The target is the plasmid stabilization protein from Streptomyces, possibly a single domain of it: MHGPTSPARPRSRIVWETAALEAAARFLRDDLAGVRLLVESADLLPCGPRPAGTAAYGSPDVRRMHAGRYRLLYRVTAEGDTGGTAITVLHVGRIA

The starting design is a nanobody, and both chains are numbered sequentially as shown: EVQLVESGGGLVQPGGSLRLSCAASGGTSSSYLTGWFRQAPGKEREFVAAIRSQSGSTAYADSVKGRFTISADNSKNTAYLQMNSLKPEDTAVYYCAKIFTISLSDWGQGTLVTVSS

Co-folded model of the target and the binder:
Amino acid sequence: MHGPTSPARPRSRIVWETAALEAAARFLRDDLAGVRLLVESADLLPCGPRPAGTAAYGSPDVRRMHAGRYRLLYRVTAEGDTGGTAITVLHVGRIA
Amino acid sequence: EVQLVESGGGLVQPGGSLRLSCAASGGTSSSYLTGWFRQAPGKEREFVAAIRSQSGSTAYADSVKGRFTISADNSKNTAYLQMNSLKPEDTAVYYCAKIFTISLSDWGQGTLVTVSS
Repeated sequence: MHGPTSPARPRSRIVWETAALEAAARFLRDDLAGVRLLVESADLLPCGPRPAGTAAYGSPDVRRMHAGRYRLLYRVTAEGDTGGTAITVLHVGRIA
Repeated sequence: EVQLVESGGGLVQPGGSLRLSCAASGGTSSSYLTGWFRQAPGKEREFVAAIRSQSGSTAYADSVKGRFTISADNSKNTAYLQMNSLKPEDTAVYYCAKIFTISLSDWGQGTLVTVSS
């Protein structure tokens, strides 16, 4: 969030851990529309990591987001070289 | 409306390689989640590999790790599955599914991969 003091590089990014990506892909078998909503919601997180309706979950840097029938757990990490936010998607589950 | 076309299947000897493609046509879109699945006769469709094309994040079923590689060419809206060290157990119809920012797509028609001794 501080002003840039380094070369102009991408500032915010999102990465999916393997288990989370596997889960999202498996849900495609029977819920393409729901998985689309989930992925679109997650893609907004680099620009707004703590949207309304999300909550802290366990540790200070881990948050929970609901998108339709899915729950997504993600970590927010501030980039140490200023200006960037990294989002790591840790887990995706279907809410029964 | 976006249409998905799988291609690259065929008959190959054990130990051989094939490269499958999943191309999208029609509509304007950038794919951001592509999954490959396969279905052998009498079995349920199972997950093989996935890629989030914007970040390059990938995932693989344990049975294919180290042998298969998924990749994407965003400029062509195409995902690839490079299959090396093929085994008879890999014989199946392979399907892809993609999620697009602007439009939805269904499953493609499938491409048959036969690995025979």

Nothing here has been measured in a laboratory: the structures and the effects on binding are all computed predictions.

Round 1: I102G

The first mutation, I102G, falls in CDR3 of the nanobody, where I102 only grazes the target's R36. Predicted affinity is higher, and G102 is carried forward. The glycine makes no more than glancing contact with R36 and E40. Nearby, the binder's L104 now rests against the target's A33, while framework F37 loses R29. The isoleucine was probably contributing little, but these small shifts don't fully explain the gain.

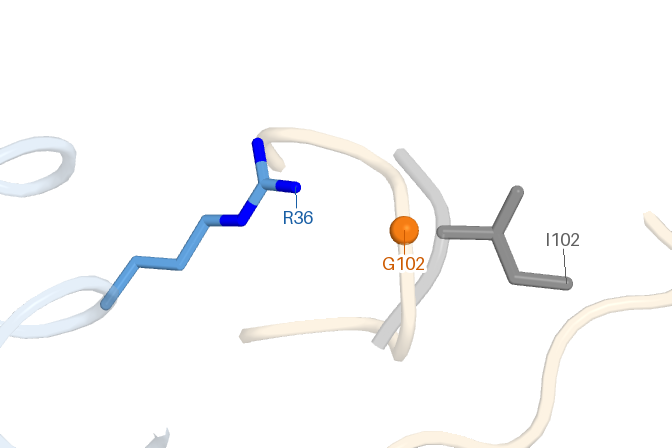
The I102G mutation in close-up, with the old side chain in gray, the new one in orange and the target's R36 in blue. Here and below, any dashes link polar atoms that lie close in one sampled model; the text follows the consensus of the predictions, so the two can differ.

Round 2: A59K and F100E

Two mutations come together. In CDR2, A59 sits against T18, L21 and E22 of the target; in CDR3, F100 brushes R36. With A59K and F100E in place, the design ranks far lower than the best design so far, which is kept. The model finds no reliable placement for the double mutant. Burying a long, charged lysine in place of a small alanine may be costly, but the pair can't be separated.

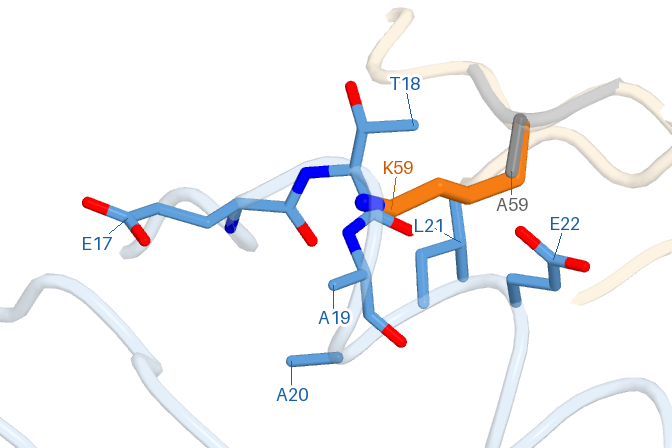
A59K laid onto the earlier design's pose, near target residues T18, L21 and E22.

Round 3: R52L

R52 in CDR2 lies along the target's W16 and L21 and forms a salt bridge with D43. R52L removes the charge but keeps a long side chain. The score is essentially unchanged, so R52 stays. L52 still covers W16 and L21, and this apolar contact may make up for the lost salt bridge.

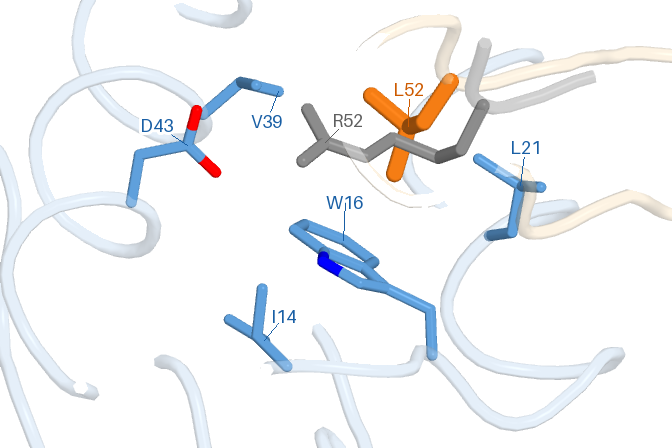
R52L in close-up, with target residues W16, L21 and D43 among those drawn.

Round 4: A50S

A50, also in CDR2, makes slight contact with the target's L21 and A25. A50S adds a single hydroxyl group. The variant is far inferior by the score, and A50 is retained. No dependable pose emerges. A polar group facing two apolar residues is a plausible handicap, yet such light contacts don't account for so large a drop.

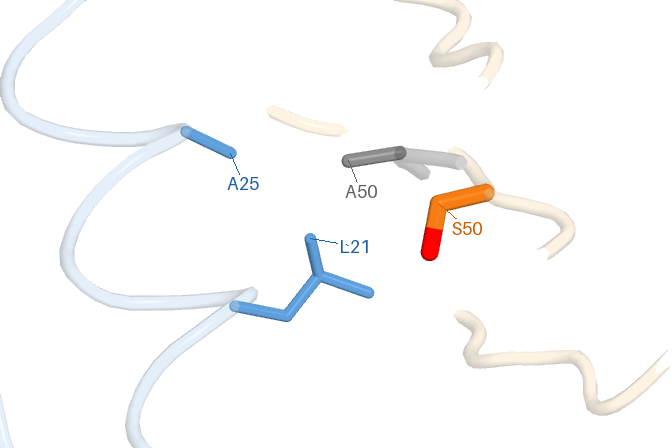
A50S in close-up, beside the target's L21 and A25.

Round 5: L33R

In CDR1, L33 nestles against the target's L28. L33R swaps this apolar side chain for a longer, positively charged one. Predicted affinity is much lower and the mutation is dropped. The modelled complex loses its definition, probably because a charge is poorly suited to a neighborhood that includes L21, L28 and V39.

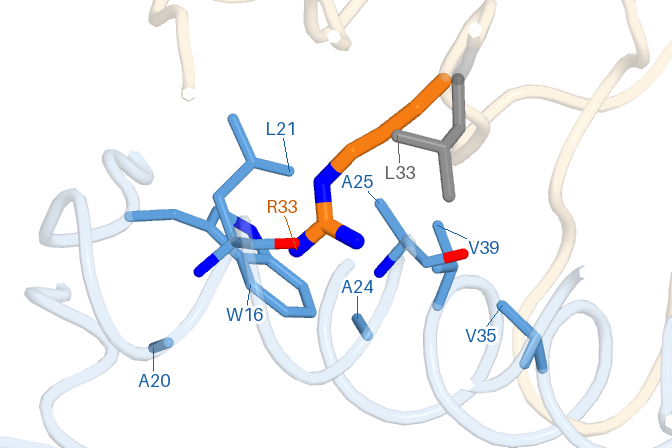
L33R laid onto the earlier design's pose, with L21, A24 and V39 among the target residues drawn.

Round 6: A50L and L104S

This round returns to A50, with its light touch on L21 and A25, and pairs A50L with L104S in CDR3. L104 leans on the target's A33 and R36. Together the mutations rank lower than the best design so far, which remains in place. Again no trustworthy pose results. A larger residue at 50 may crowd the helix, and serine at 104 gives up apolar surface; which matters more is unresolved.

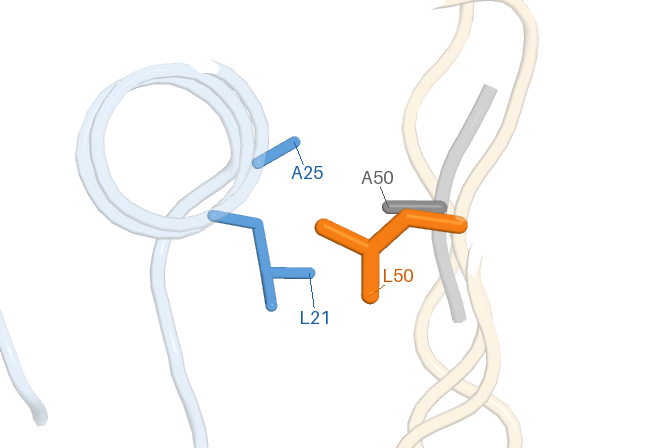
A50L in close-up, beside the target's L21 and A25.

Round 7: R52N

R52, with its salt bridge to D43 and its packing along W16 and L21, is now tested as R52N. The result is inferior by the score, and arginine stays. The binding mode is no longer predicted with confidence. Asparagine is both uncharged and short, so it probably replaces neither the salt bridge nor the apolar cover that L52 preserved.

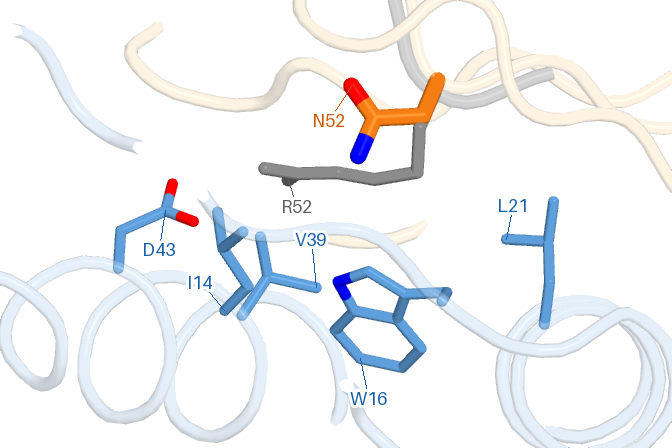
R52N laid onto the earlier design's pose, with W16, L21 and D43 among the target residues drawn.

Round 8: L33G

L33, the CDR1 residue against L28, is cut back to nothing in L33G. The variant ranks far lower and is not kept. The model can't place it reliably. Since arginine fails here too, the position seems to need apolar bulk, not merely the absence of charge.

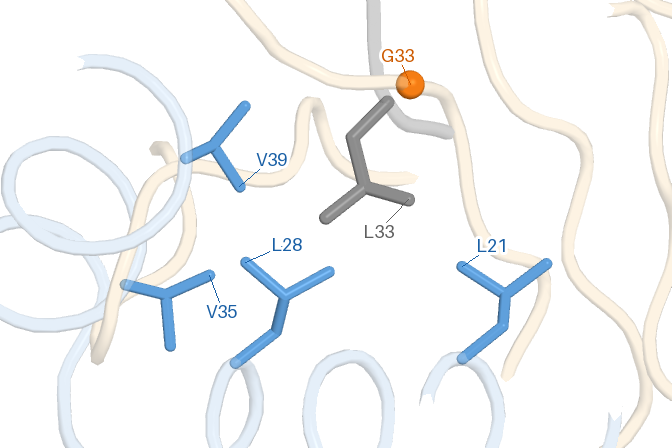
L33G laid onto the earlier design's pose, near the target's L21, L28, V35 and V39.

Round 9: I99V and S105G

Two CDR3 mutations are combined. I99 packs against the target's L28 and R36, while S105 just reaches L32. With I99V and S105G, predicted affinity is far higher, and both are carried forward. V99 keeps its two partners and adds the target's L32. Elsewhere, L33 gains V39, T101 gains E40, and the backbone of G102 hydrogen-bonds to E40, though L104 leaves A33. The slightly smaller valine may fit more closely, but neither mutation can claim the gain alone.

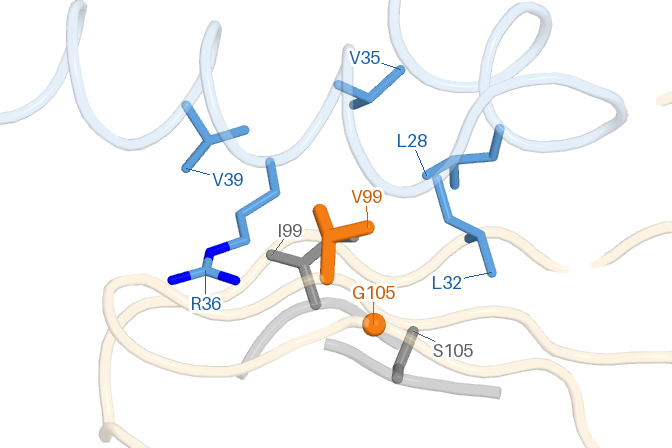
I99V and S105G in close-up, with L28, L32 and R36 among the target residues drawn.

Round 10: A97W and G105Y

A97, at the start of CDR3, skims the target's L28 and L32, and G105 touches L32 just as lightly. A97W and G105Y put a large aromatic ring at each position. The pair is far inferior by the score, and the best design so far stands. No convincing pose is found. Crowding is the likely problem, though the two rings can't be told apart here.

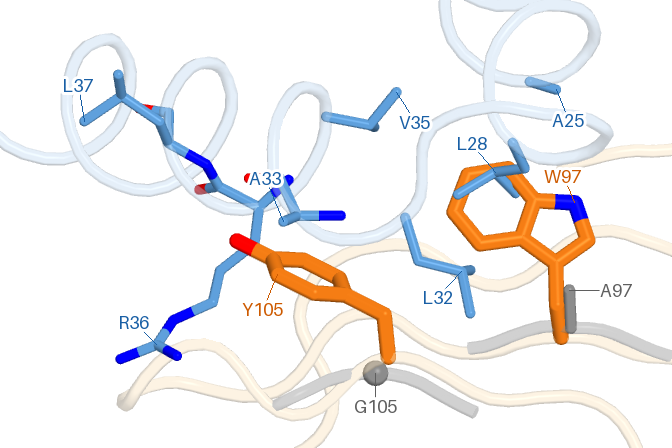
A97W and G105Y laid onto the earlier design's pose, with L28 and L32 among the target residues drawn.

Round 11: S103E

The backbone of S103 in CDR3 hydrogen-bonds to the target's R36. S103E places a negative charge near that arginine. Predicted affinity is about the same, so the serine remains. E103 only skims R36, and the hydrogen bond is gone. Attraction between opposite charges may compensate, but no salt bridge appears.

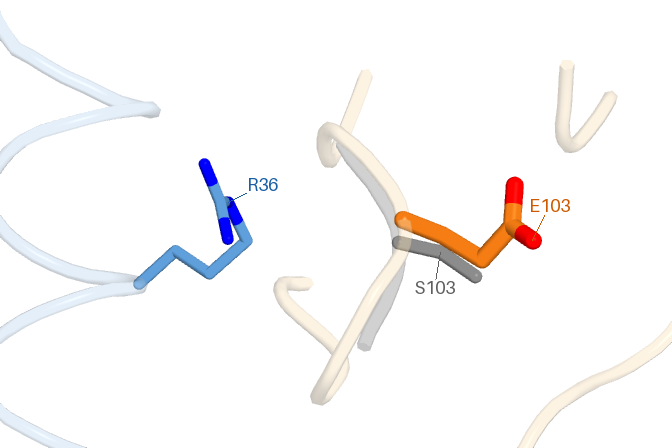
S103E in close-up, near the target's R36.

Round 12: R52V

R52V is the third replacement for the arginine that bridges D43 and packs on W16 and L21. It ranks lower than the best design so far and is set aside. V52 meets L21 and E22 but not W16, and the whole pose shifts. In CDR1, S31 loses a hydrogen bond to D43, and L33 loses A24 and L28. Valine is apolar like leucine but shorter, so reach probably matters at this position.

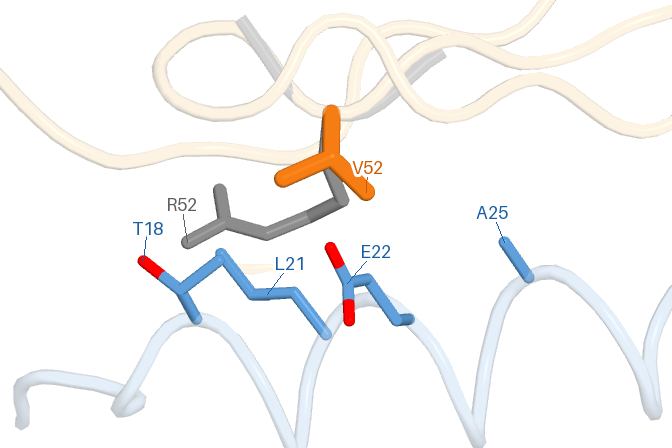
R52V, with the old binder laid onto the new pose, near the target's T18, L21, E22 and A25.

Round 13: S55L

S55 in CDR2 sits against V15, on a strand of the target. S55L offers a larger, greasier side chain. Predicted affinity is far lower, and S55 is kept. L55 finds no lasting partner on the target. The S31 hydrogen bond to D43 disappears, and both V99 and W107 lose the target's L32, while L104 gains R36. Leucine is probably too bulky to take serine's place beside V15.

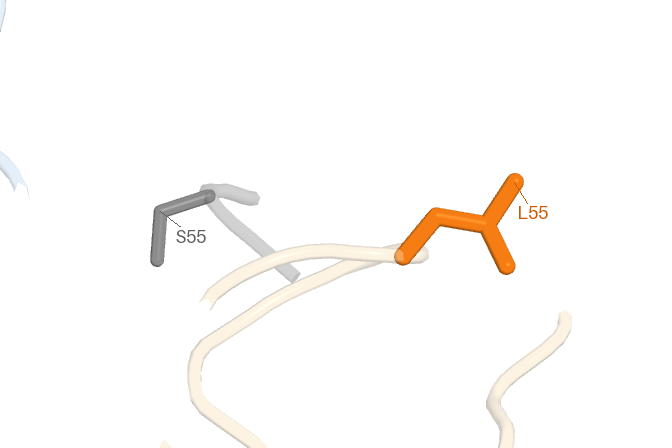
S55L, with the old binder laid onto the new pose and no target residue close enough to be drawn.

Round 14: T101N

T101 in CDR3 packs against the target's E40. T101N exchanges it for a more polar residue. The mutant is inferior by the score, so threonine stays. N101 has only a faint contact with E40. Y32 picks up V39 and E40, but S31 loses D43, and L33 loses A24 and V39. Asparagine's greater polarity may suit this packing less well.

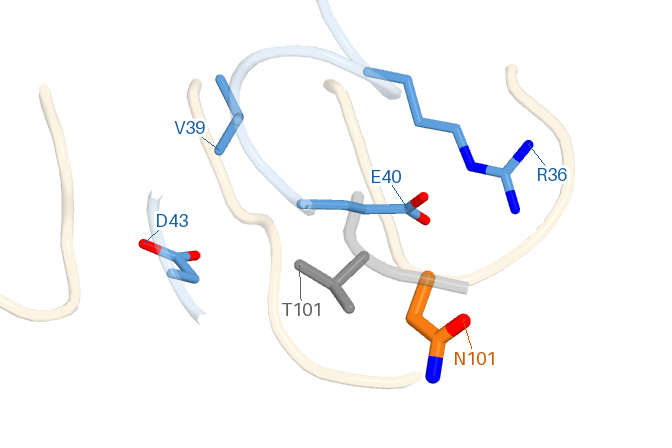
T101N in close-up, with the target's R36, V39, E40 and D43.

Round 15: Y32L

Y32 in CDR1 has no stable contact with the target in the best design so far. Y32L replaces the aromatic ring with a smaller, fully apolar side chain. It ranks higher and is carried forward. The binder's L32 now packs on V39 and E40, which outweighs, it seems, the loss of S31's bond to D43, L33's contact with V39 and R52's with W16. An apolar partner for V39 is a reasonable explanation.

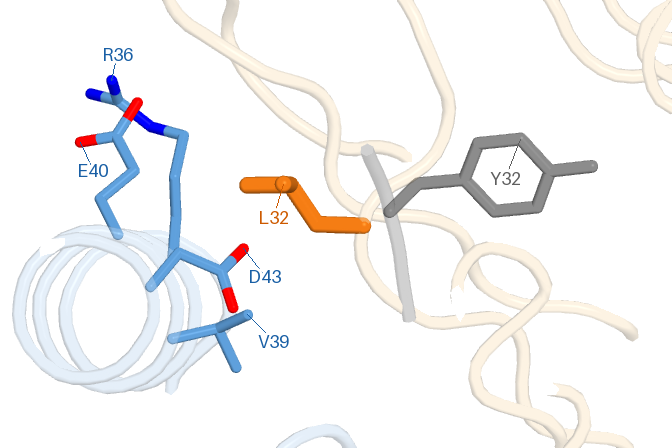
Y32L in close-up, with the target's R36, V39, E40 and D43.

Round 16: L33I

L33 packs on the target's A24 and L28, and L33I changes only the shape of the side chain. Predicted affinity barely moves, and leucine is retained. I33 touches L21, A24, A25 and L28, while W107 loses the target's L32. The two residues match in size and polarity, which probably explains the tie.

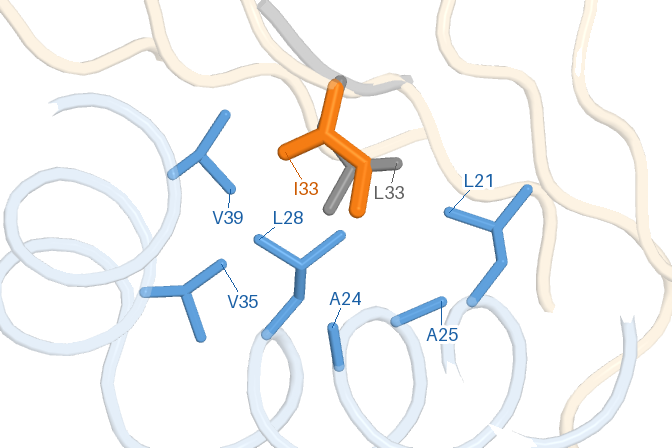
L33I in close-up, with L21, A24, A25 and L28 among the target residues drawn.

Round 17: L104T

L104 in CDR3 now has only a passing contact with R36. L104T is smaller and partly polar. The variant is superior by the score and becomes the best design so far. T104 settles against the target's L32 and A33, perhaps because the smaller side chain fits there more easily.

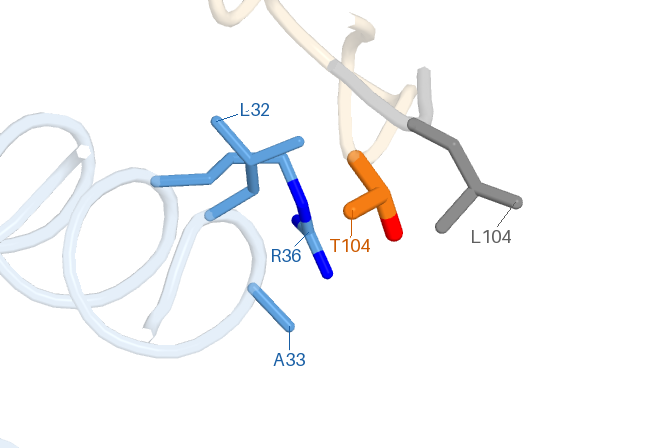
L104T in close-up, with the target's L32, A33 and R36.

Round 18: A97W

A97, lightly touching the target's L28 and L32, receives tryptophan again, this time alone. Predicted affinity is far lower, and alanine stays. W97 does pack on L28, R29 and L32, and CDR2 regains contacts with L21 and W16. However, F37 loses L28, R45 loses its backbone hydrogen bond to R29, and W107 loses R29. The bulky ring probably disturbs the framework's hold on the helix.

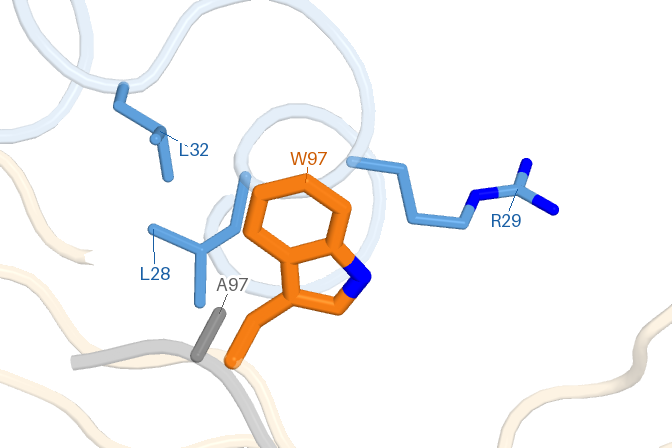
A97W in close-up, with the target's L28, R29 and L32.

The best design overall

The best design is the one from round 17, which carries Y32L, I99V, I102G, L104T and S105G. It ranks far higher than the start in predicted affinity, with a confidently modelled interface: EVQLVESGGGLVQPGGSLRLSCAASGGTSSSLLTGWFRQAPGKEREFVAAIRSQSGSTAYADSVKGRFTISADNSKNTAYLQMNSLKPEDTAVYYCAKVFTGSTGDWGQGTLVTVSS

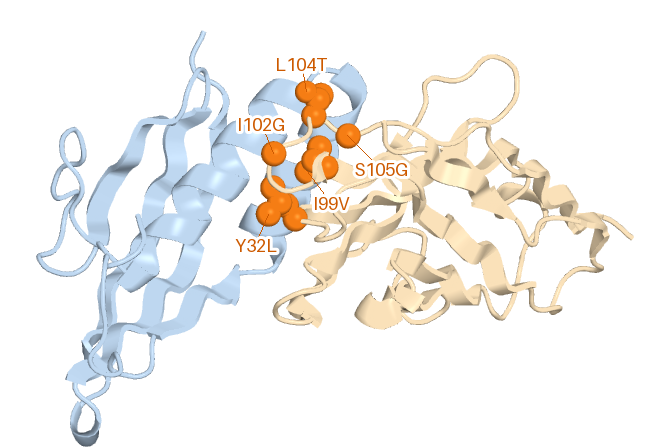
The whole final complex, with the target in pale blue, the binder in pale orange and the side chains that differ from the start as orange spheres.

What this target wants from a binder

The predictions favor an apolar center on the target's helices. Position 33 wants a mid-sized apolar residue: leucine and isoleucine tie, while glycine and arginine fare far worse. Valine at 99 serves the same surface, though its benefit over isoleucine was seen only alongside S105G. Leucine at 32 is favored over tyrosine, facing V39 and E40.

At 52, arginine can bridge D43, but leucine does as well; the shorter asparagine and valine do not. Small residues are favored at 50 and 97, where serine and tryptophan respectively are costly, and at 55, where serine is better than leucine. In CDR3, threonine is preferred to asparagine at 101 and to leucine at 104, glycine to isoleucine at 102, and 103 accepts serine or glutamate.

Framework residues F47, R45, E44 and W107 also hold the helix around E22 to R29, but they were never varied. What to avoid is charge or missing bulk at 33, and large rings at 97. Doubt remains over A59K, F100E, A50L, L104S and G105Y, which were tried only in pairs.